# Antibody substitutions against a Salmonella helix-turn-helix regulator

The target is a helix-turn-helix transcriptional regulator from Salmonella enterica.

Target sequence: MHMNDDISCLFHSVSLELTSEKVALLIMSDYSKSWTIEELANNLLMSPSLFKKKMYNEVGSITTFINKLKLTEALRRLRTTNESVSKIATFLGYNSVSYFSKVFKKHLDLHPTDLRLKR

Starting antibody Fv, numbered sequentially along each chain: VH: QVQLVQSGAEVKKPGSSVKVSCKASGGTSSLYIVSWVRQAPGQGLEYLGNIVPISGNANYNEKFKGRVTITADKSTSTAYMELSSLRSEDTAVYYCARRVLFPLSEGSYILVWGQGTMVTVSS VL: DVVMTQSPLSLPVTLGQPASISCRSSQSLLDDDFPPSLNWFQQRPGQSPRRLIYKASNRASGVPDRFSGSGSGTDFTLKISRVEAEDVGVYYCMQSVFWPYTFGQGTKLEIK

Here is the predicted structure of the unmutated complex.
């Protein structure tokens, strides 16, 4: 399965039955927006309590799920474009390149520049 | 599903170089990292460095600065580690290990290891 | 370099009994709001290493649930709730927080 196909497999063969699939579409529609739990729940016509419960059961941490989704797009852009790490971080809604790099390192054990042709 | 096959054992003289290969088969991802680790006989593990083949960027343990070169050939799915100016203390089994970079995949933290390559440095 | 110190270095265990291995780092591996990248590897006799635990407490795919990891900061622990014959081997902790990545000395687990 190709990297792009990981996201496609999430949505391809089934209607959007999972809460996490619906959240992924909201995030992907505007990566730069900072969503609150309340905003996500409201968009999905759920109470925040029910939303958290469903998301926990599906993915565990909502924050971790959203960060992983953004990192998947970061990997795609690092691989396929010449955008700076700073520009990618801003596009993905991270407040600083430093924080983006920490999140990237935490989940991938790499720095974003390790994916760039420079040395 | 992915398998890593390393090149065969080598016997080398001090001062020479060795280049160990690590060929991947069965994988479909182009986005992965390859790590190199060694283990002297009866000793523990030591991290040499890594490479992200799509970029060609490598990171090296400073302990081996100037002696280790890590490269990759994307067209053959093969990574290489070359160690120069060999010393007797470089006698070890050299391992490659590979991990794909899929943040959303449940299997993204699977680390696959090669079988190891024994390098013996003796006069 | 961050020094990783394991204890014990030799661990004879009766089959079916629990085992516990300690790993201490010379520097705190804490990262604000994130679990530390502390790994545990198993190397069975004559085999390549295999990752058991990543990020201190997450089991890698295919690893039995009798293995668990815990700890933070400088002190980490690998536990095996019930040792089985196939668990014989050497266990290594490794930190991947600071470059270069470094391993502990290893703990040899044997059945008495």
């Amino acid at each position: 399965m190709h990297m792009n196909d990981d996201i496609s497999c999430l949505f391809h063969s089934v209607s959007l039955e999972l809460t996490s699939e619906k959240v992924a579409l909201l995030i992907m529609s505007d990566y730069s927006k900072s969503w609150t739990i309340e905003e996500l729940a409201n968009n999905l016509l759920m109470s925040p309590s029910l939303f958290k419960k469903k998301m926990y059961n599906e993915v565990g941490s909502i924050t971790t799920f959203i960060n992983k989704l953004k990192l998947t797009e970061a990997l795609r852009r690092l691989r396929t474009t010449n955008e700076s790490v700073s520009k990618i971080a801003t596009f993905l809604g991270y407040n600083s390149v430093s924080y983006f790099s920490k999140v990237f390192k935490k989940h991938l054990d790499l720095h974003p520049t390790d994916l760039r042709l420079k040395r | 599903q992915v398998q890593l096959v390393q090149s065969g054992a080598e016997v080398k003289k001090p001062g020479s170089s060795v280049k160990v290969s690590c060929k991947a088969s069965g994988g479909t991802s182009s986005l992965y990292i390859v790590s190199w680790v060694r283990q002297a006989p009866g000793q523990g593990l030591e991290y040499l460095g890594n490479i992200v083949p799509i970029s060609g960027n490598a990171n090296y343990n400073e302990k081996f600065k100037g002696r280790v070169t890590i490269t990759a050939d994307k067209s053959t799915s093969t990574a290489y580690m070359e160690l120069s100016s060999l010393r007797s203390e470089d006698t070890a089994v050299y391992y490659c290990a590979r991990r794909v970079l899929f943040p959303l995949s449940e299997g993204s933290y699977i680390l696959v290891w090669g079988q190891g390559t024994m390098v013996t440095v003796s006069s | 370099d961050v020094v990783m110190t394991q204890s014990p270095l030799s661990l004879p265990v009766t089959l079916g009994q629990p085992a516990s291995i300690s790993c201490r780092s010379s520097q705190s591996l804490l990262d604000d709001d994130f679990p530390p990248s502390l790994n545990w590897f198993q190397q069975r006799p004559g085999q390549s290493p295999r990752r058991l635990i990543y990020k201190a407490s997450n089991r890698a795919s295919g690893v039995p649930d009798r293995f668990s990891g815990s700890g933070s900061g400088t002190d980490f622990t690998l536990k095996i709730s019930r040792v089985e014959a196939e668990d014989v081997g050497v266990y290594y902790c490794m930190q991947s927080v600071f470059w270069p990545y470094t391993f502990g000395q290893g703990t040899k687990l044997e059945i008495k």

All structures and binding effects described here are inferred by computation rather than observed in experiments.

## CDR-H2 and the other binding loops

What happens when heavy-chain S55W in CDR-H2 is paired with light-chain D31E in CDR-L1? The pair is expected to reduce affinity. In the starting antibody, which remains the parent, heavy-chain Ser55 hydrogen-bonds to the backbone of target Asp114 and rests against Leu115 and Arg116, while light-chain Asp31 forms a salt bridge with target Lys102. Tryptophan may be too bulky for the serine's place, but the design cannot be positioned reliably, and neither substitution is tested alone.

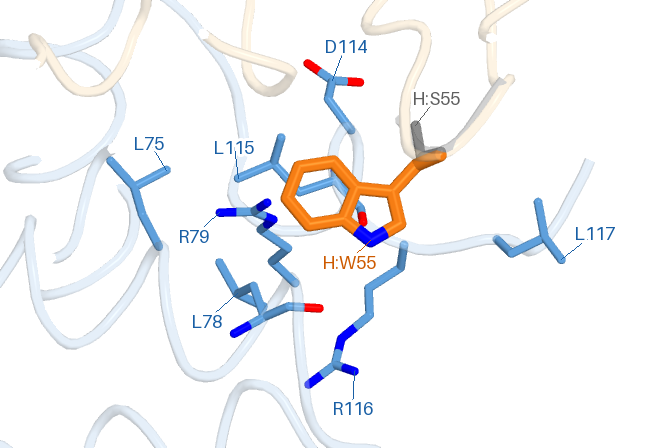
Heavy-chain S55W is laid onto the parent's pose near target Asp114, Leu115 and Arg116, with the old side chain gray, the new one orange and target residues blue. In every panel, a dashed line is a polar contact in that particular model; the text follows the consensus of the predictions, so the two can differ.

How does heavy-chain I54R/N57S in CDR-H2 fare alongside light-chain P35W in CDR-L1? Affinity is expected to fall, so the parent stays. There, heavy-chain Ile54 lies against target Arg79, heavy-chain Asn57 hydrogen-bonds to the target backbone, and light-chain Pro35 grazes target Lys106. One arginine beside another could be repelled, though there is no dependable model of the new complex to check this.

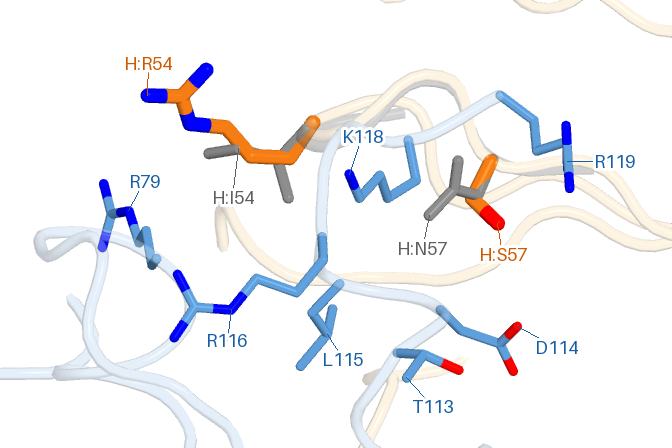
Heavy-chain I54R/N57S is laid onto the parent's pose beside target Arg79, Thr113, Asp114 and Arg116.

What does heavy-chain N57S do alone? It too is expected to reduce affinity and is dropped. The asparagine hydrogen-bonds to the backbone of Thr113, Asp114 and Arg116 in a target loop. Serine is shorter and probably cannot reach the same partners, although this design's placement is uncertain.

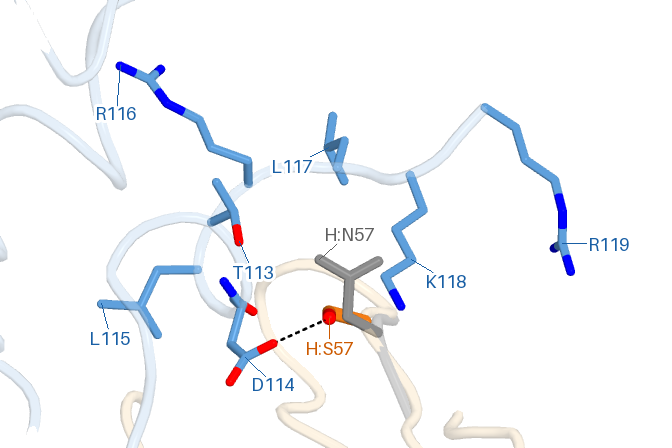
Heavy-chain N57S is shown with the target stretch from Thr113 to Arg119.

## CDR-H3 and CDR-L3

Does it help to combine heavy-chain Y109D in CDR-H3 with light-chain W99F in CDR-L3? The combination is expected to reduce affinity, leaving the parent unchanged. Heavy-chain Tyr109 only brushes target Lys68 and His107, and light-chain Trp99 has no lasting contact with the target. With no trustworthy pose for the new design, these contacts do not explain the loss.

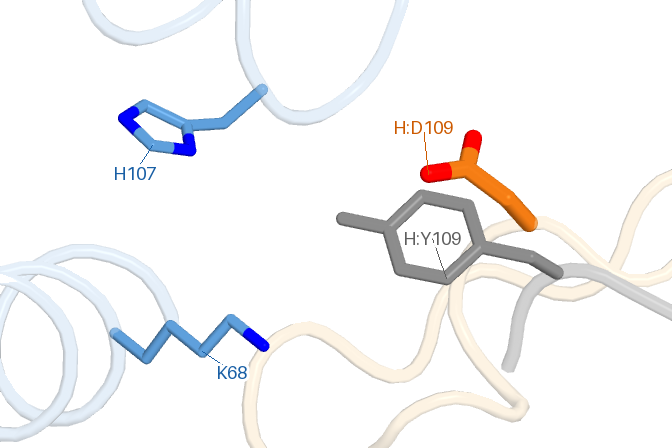
Heavy-chain Y109D is shown with target Lys68 and His107.

What about light-chain V97E, which puts an acid in CDR-L3? This substitution is expected to enhance affinity greatly, and the design becomes the parent. Valine hardly reaches target Lys105, whereas glutamate forms a salt bridge with target Lys106. Light-chain Asp31 now also leans on Lys106, and light-chain Asp33 gains a salt bridge with target Lys102. The likely lesson is that a well-placed negative charge suits this lysine-rich helix.

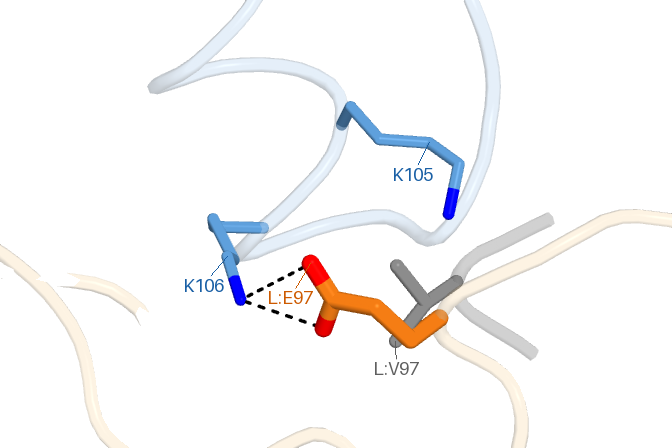
Light-chain V97E is shown with target Lys105 and Lys106.

## The target's lysine-rich helix and the stretch beyond it

What follows from heavy-chain V52W in CDR-H2 together with light-chain S37D in CDR-L1? A large reduction in affinity is expected, and neither is kept. The tryptophan retains valine's contact with target Leu110 and adds Asp114, but packing is lost between heavy-chain Ile33, Asn57 and Pro103 and target Leu110, Asp114 and Leu71, respectively. Light-chain Ser37 only skims target Lys106; the aspartate forms salt bridges with Lys105 and Lys106 but sits near target Asp109. Crowding, charge repulsion or both may outweigh the new contacts.

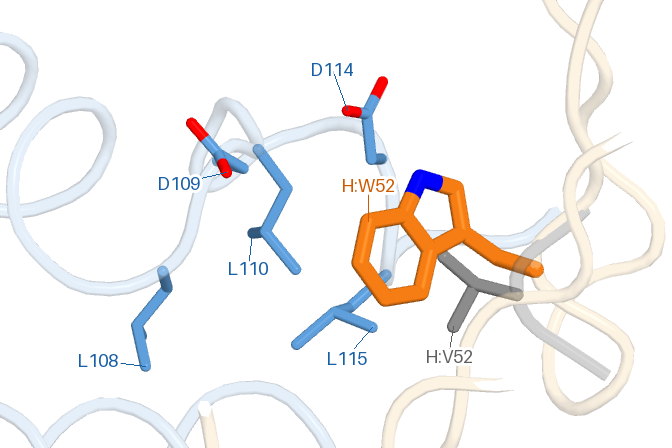
Heavy-chain V52W is shown with target Asp109, Leu110 and Asp114.

Can the interface accept heavy-chain N57Q with light-chain D31M? This design is expected to reduce affinity and is set aside. Glutamine still touches target Asp114 but loses the asparagine's backbone hydrogen bonds, suggesting that the amide's reach matters. Methionine gives up the salt bridge with target Lys102, as does light-chain Asp33. Light-chain Asp32 takes over that lysine and light-chain Ser37 hydrogen-bonds to target Lys106, apparently without making up the difference.

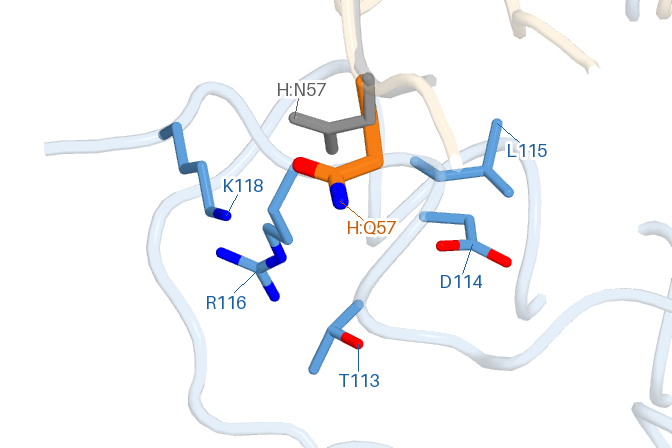
Heavy-chain N57Q is shown with target Thr113, Asp114 and Arg116.

How does heavy-chain L31D/N57S behave with light-chain D31L? Affinity is expected to drop sharply, so the parent stands. In CDR-H1, heavy-chain Leu31 packs against target Leu75 and Arg79, while the aspartate meets target Met3 instead. Heavy-chain Ser57 lacks the backbone hydrogen bonds, and heavy-chain Leu104 loses target Phe65. Light-chain Leu31 makes no sustained contact, and the salt bridges from light-chain positions 31 and 33 to target Lys102 disappear. Any of these losses could contribute.

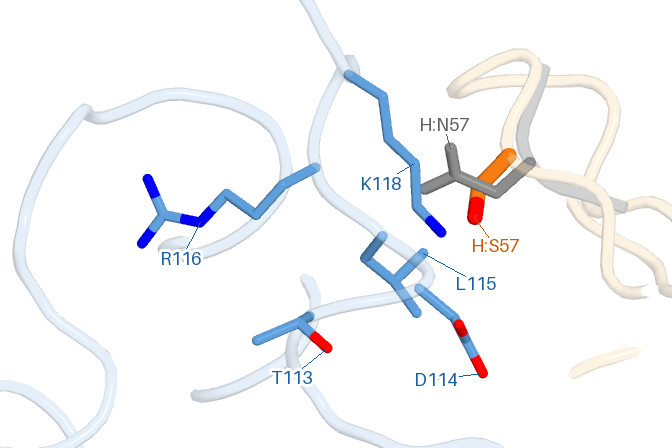
Heavy-chain N57S is shown with target Thr113, Asp114, Arg116 and Lys118.

## CDR-H3 and the target's leucine patch

What does heavy-chain L101I/F102D do in CDR-H3? It is expected to enhance affinity, and both substitutions pass into the new parent. Heavy-chain Leu101 touches only target Leu110 in the outgoing parent, whereas isoleucine reaches Leu75, Leu108 and Leu110. Heavy-chain Phe102 lies against target Asp5 and Asp6, while the aspartate has no stable partner. Elsewhere, light-chain Tyr101 gains a hydrogen bond to target Lys105, and heavy-chain Leu104 loses target Phe65. A closer fit to the leucines is a plausible cause, but the substitutions' effects cannot be separated.

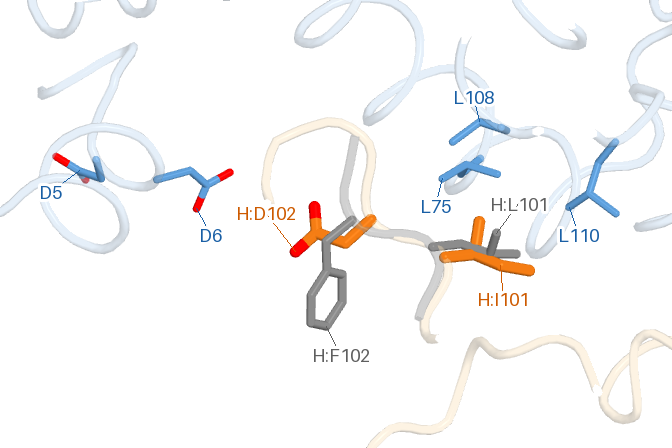
Heavy-chain L101I/F102D is shown with target Asp5, Asp6, Leu75, Leu108 and Leu110.

What if side chains shrink, as in heavy-chain N57S/P103A? Affinity is expected to stay about the same, and the parent is retained. Alanine keeps proline's contacts with target Lys68 and Leu71 but not Leu75 or Leu108, and heavy-chain Ile101 also loses Leu108. Serine again forfeits the backbone hydrogen bonds. New contacts may compensate: heavy-chain Ser55 meets target Arg116, and heavy-chain Tyr109 hydrogen-bonds to the backbone of target His107. The cost of N57S thus seems to depend on its surroundings.

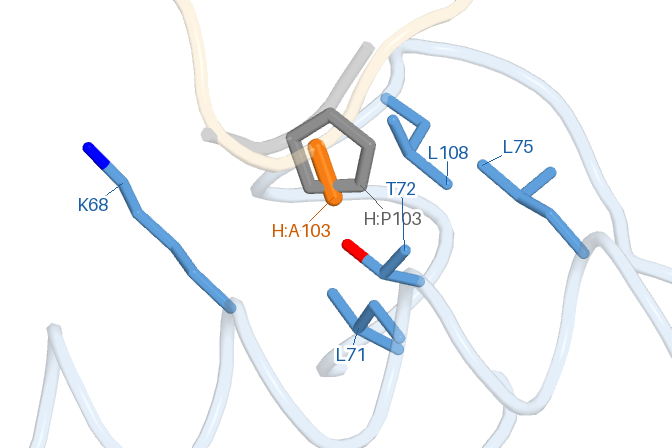
Heavy-chain P103A is shown with target Lys68, Leu71, Leu75 and Leu108.

Where does heavy-chain R99M/I101V lead when joined by light-chain D33I in CDR-L1? The design is expected to reduce affinity greatly and is not carried forward. Methionine touches target Asp109 but cannot supply arginine's hydrogen bond to the Leu108 backbone. Valine keeps target Leu108 and Leu110 but misses Leu75, and light-chain Ile33 trades the salt bridge with target Lys102 for contact with Tyr99. Among other losses, heavy-chain Asn59 no longer hydrogen-bonds to target Asp114. Nonpolar contacts may be poor replacements for these polar ones.

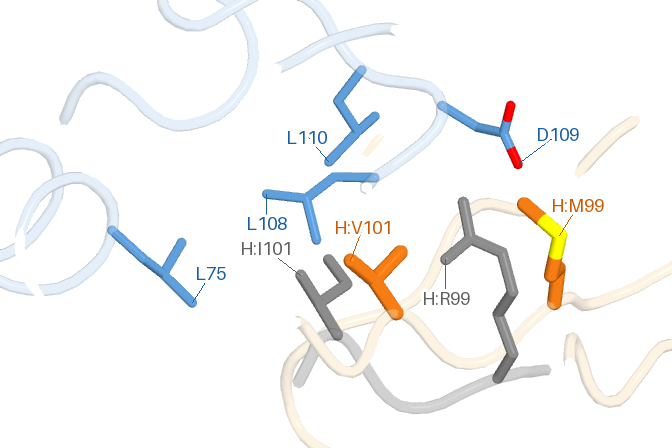
Heavy-chain R99M/I101V is shown with target Leu75, Leu108, Asp109 and Leu110.

## Around target Asp114, Phe65 and Arg79

What is the effect of heavy-chain N57L plus light-chain S96A in CDR-L3? Much reduced affinity is expected, so the parent remains. Leucine preserves packing against target Asp114 and Lys118, but its side chain cannot hydrogen-bond. Light-chain position 96 bonds to target Lys105 through its own backbone, which alanine still does. The missing amide is therefore the likelier cause, though unproven, and a new salt bridge from heavy-chain Arg99 to target Asp109 does not rescue the design.

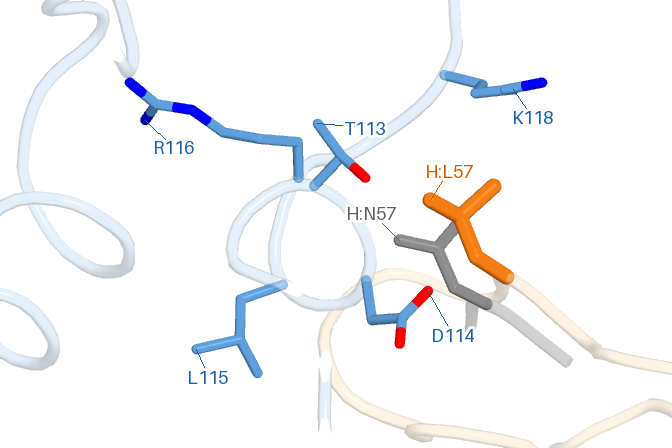
Heavy-chain N57L is shown with target Thr113, Asp114, Arg116 and Lys118.

How does heavy-chain L104F in CDR-H3 perform with light-chain S37T/Y101K in CDR-L1 and CDR-L3? Together they are expected to enhance affinity, and this design becomes the parent. Phenylalanine keeps leucine's contacts with target Lys68 and Leu69 and extends to Phe65. Light-chain Lys101 exchanges tyrosine's hydrogen bond to target Lys105 for a salt bridge with target Asp109, which heavy-chain Arg99 now also pairs with. Light-chain Thr37, like serine, merely grazes target Lys106. Aromatic packing and charge pairing may both help.

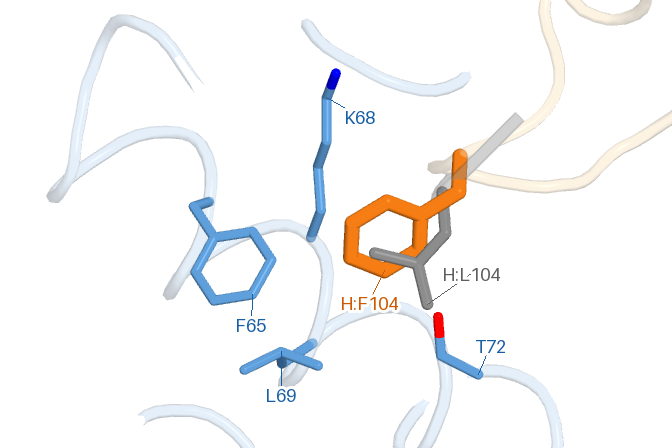
Heavy-chain L104F is shown with target Phe65, Lys68, Leu69 and Thr72.

Does heavy-chain S30D in CDR-H1 alter binding? It is expected to leave affinity essentially unchanged and is not adopted. Serine makes only glancing contact with target Arg79 in the parent, while aspartate forms a salt bridge. The attraction may be offset by the cost of drawing both charges away from water.

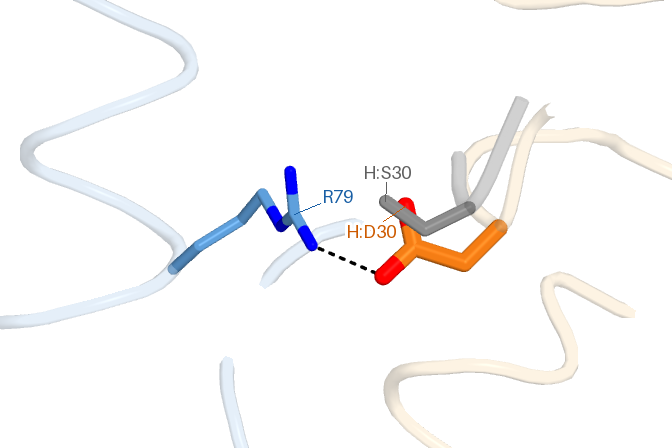
Heavy-chain S30D is shown with target Arg79.

## The whole interface

The best design carries heavy-chain L101I/F102D/L104F and light-chain S37T/V97E/Y101K. Its interface is modelled with confidence, and its affinity is expected to be greatly enhanced over the start.

Its sequence is: VH: QVQLVQSGAEVKKPGSSVKVSCKASGGTSSLYIVSWVRQAPGQGLEYLGNIVPISGNANYNEKFKGRVTITADKSTSTAYMELSSLRSEDTAVYYCARRVIDPFSEGSYILVWGQGTMVTVSS VL: DVVMTQSPLSLPVTLGQPASISCRSSQSLLDDDFPPTLNWFQQRPGQSPRRLIYKASNRASGVPDRFSGSGSGTDFTLKISRVEAEDVGVYYCMQSEFWPKTFGQGTKLEIK

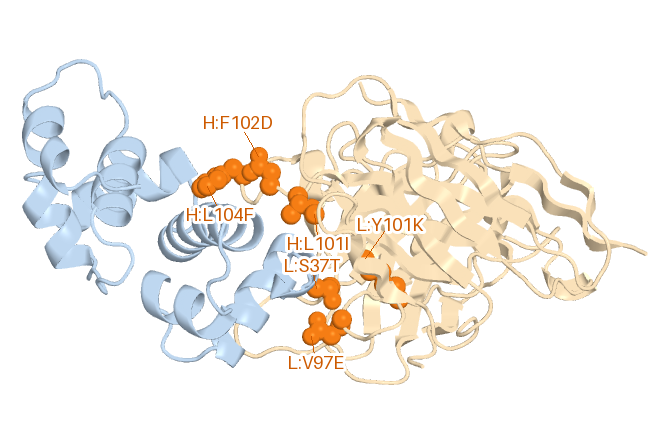
The final complex has the target in pale blue, the antibody in pale orange and side chains that differ from the start as orange spheres.

The predictions favor acids at light-chain positions 31 and 97, facing target Lys102 and Lys106, with light-chain Phe34 packed alongside. Light-chain Glu97 is the only gain traced to a single substitution. Target Asp109 is best matched by the basic heavy-chain Arg99 and light-chain Lys101. The hydrophobic surface spanning target Phe65, Leu75, Leu108 and Leu110 suits heavy-chain Leu31, Ile101, Pro103 and Phe104, while the target backbone around Asp114 is met by the compact, polar heavy-chain Ser55 and Asn57.

Mostly on the evidence of combined substitutions, the predictions argue against tryptophan at heavy-chain position 52 or 55, an acid close to target Asp109, and nonpolar replacements for heavy-chain Asn57 and Arg99 or light-chain Asp31 and Asp33. They favor adding contacts while preserving those around them, since a new salt bridge alone does not guarantee a gain.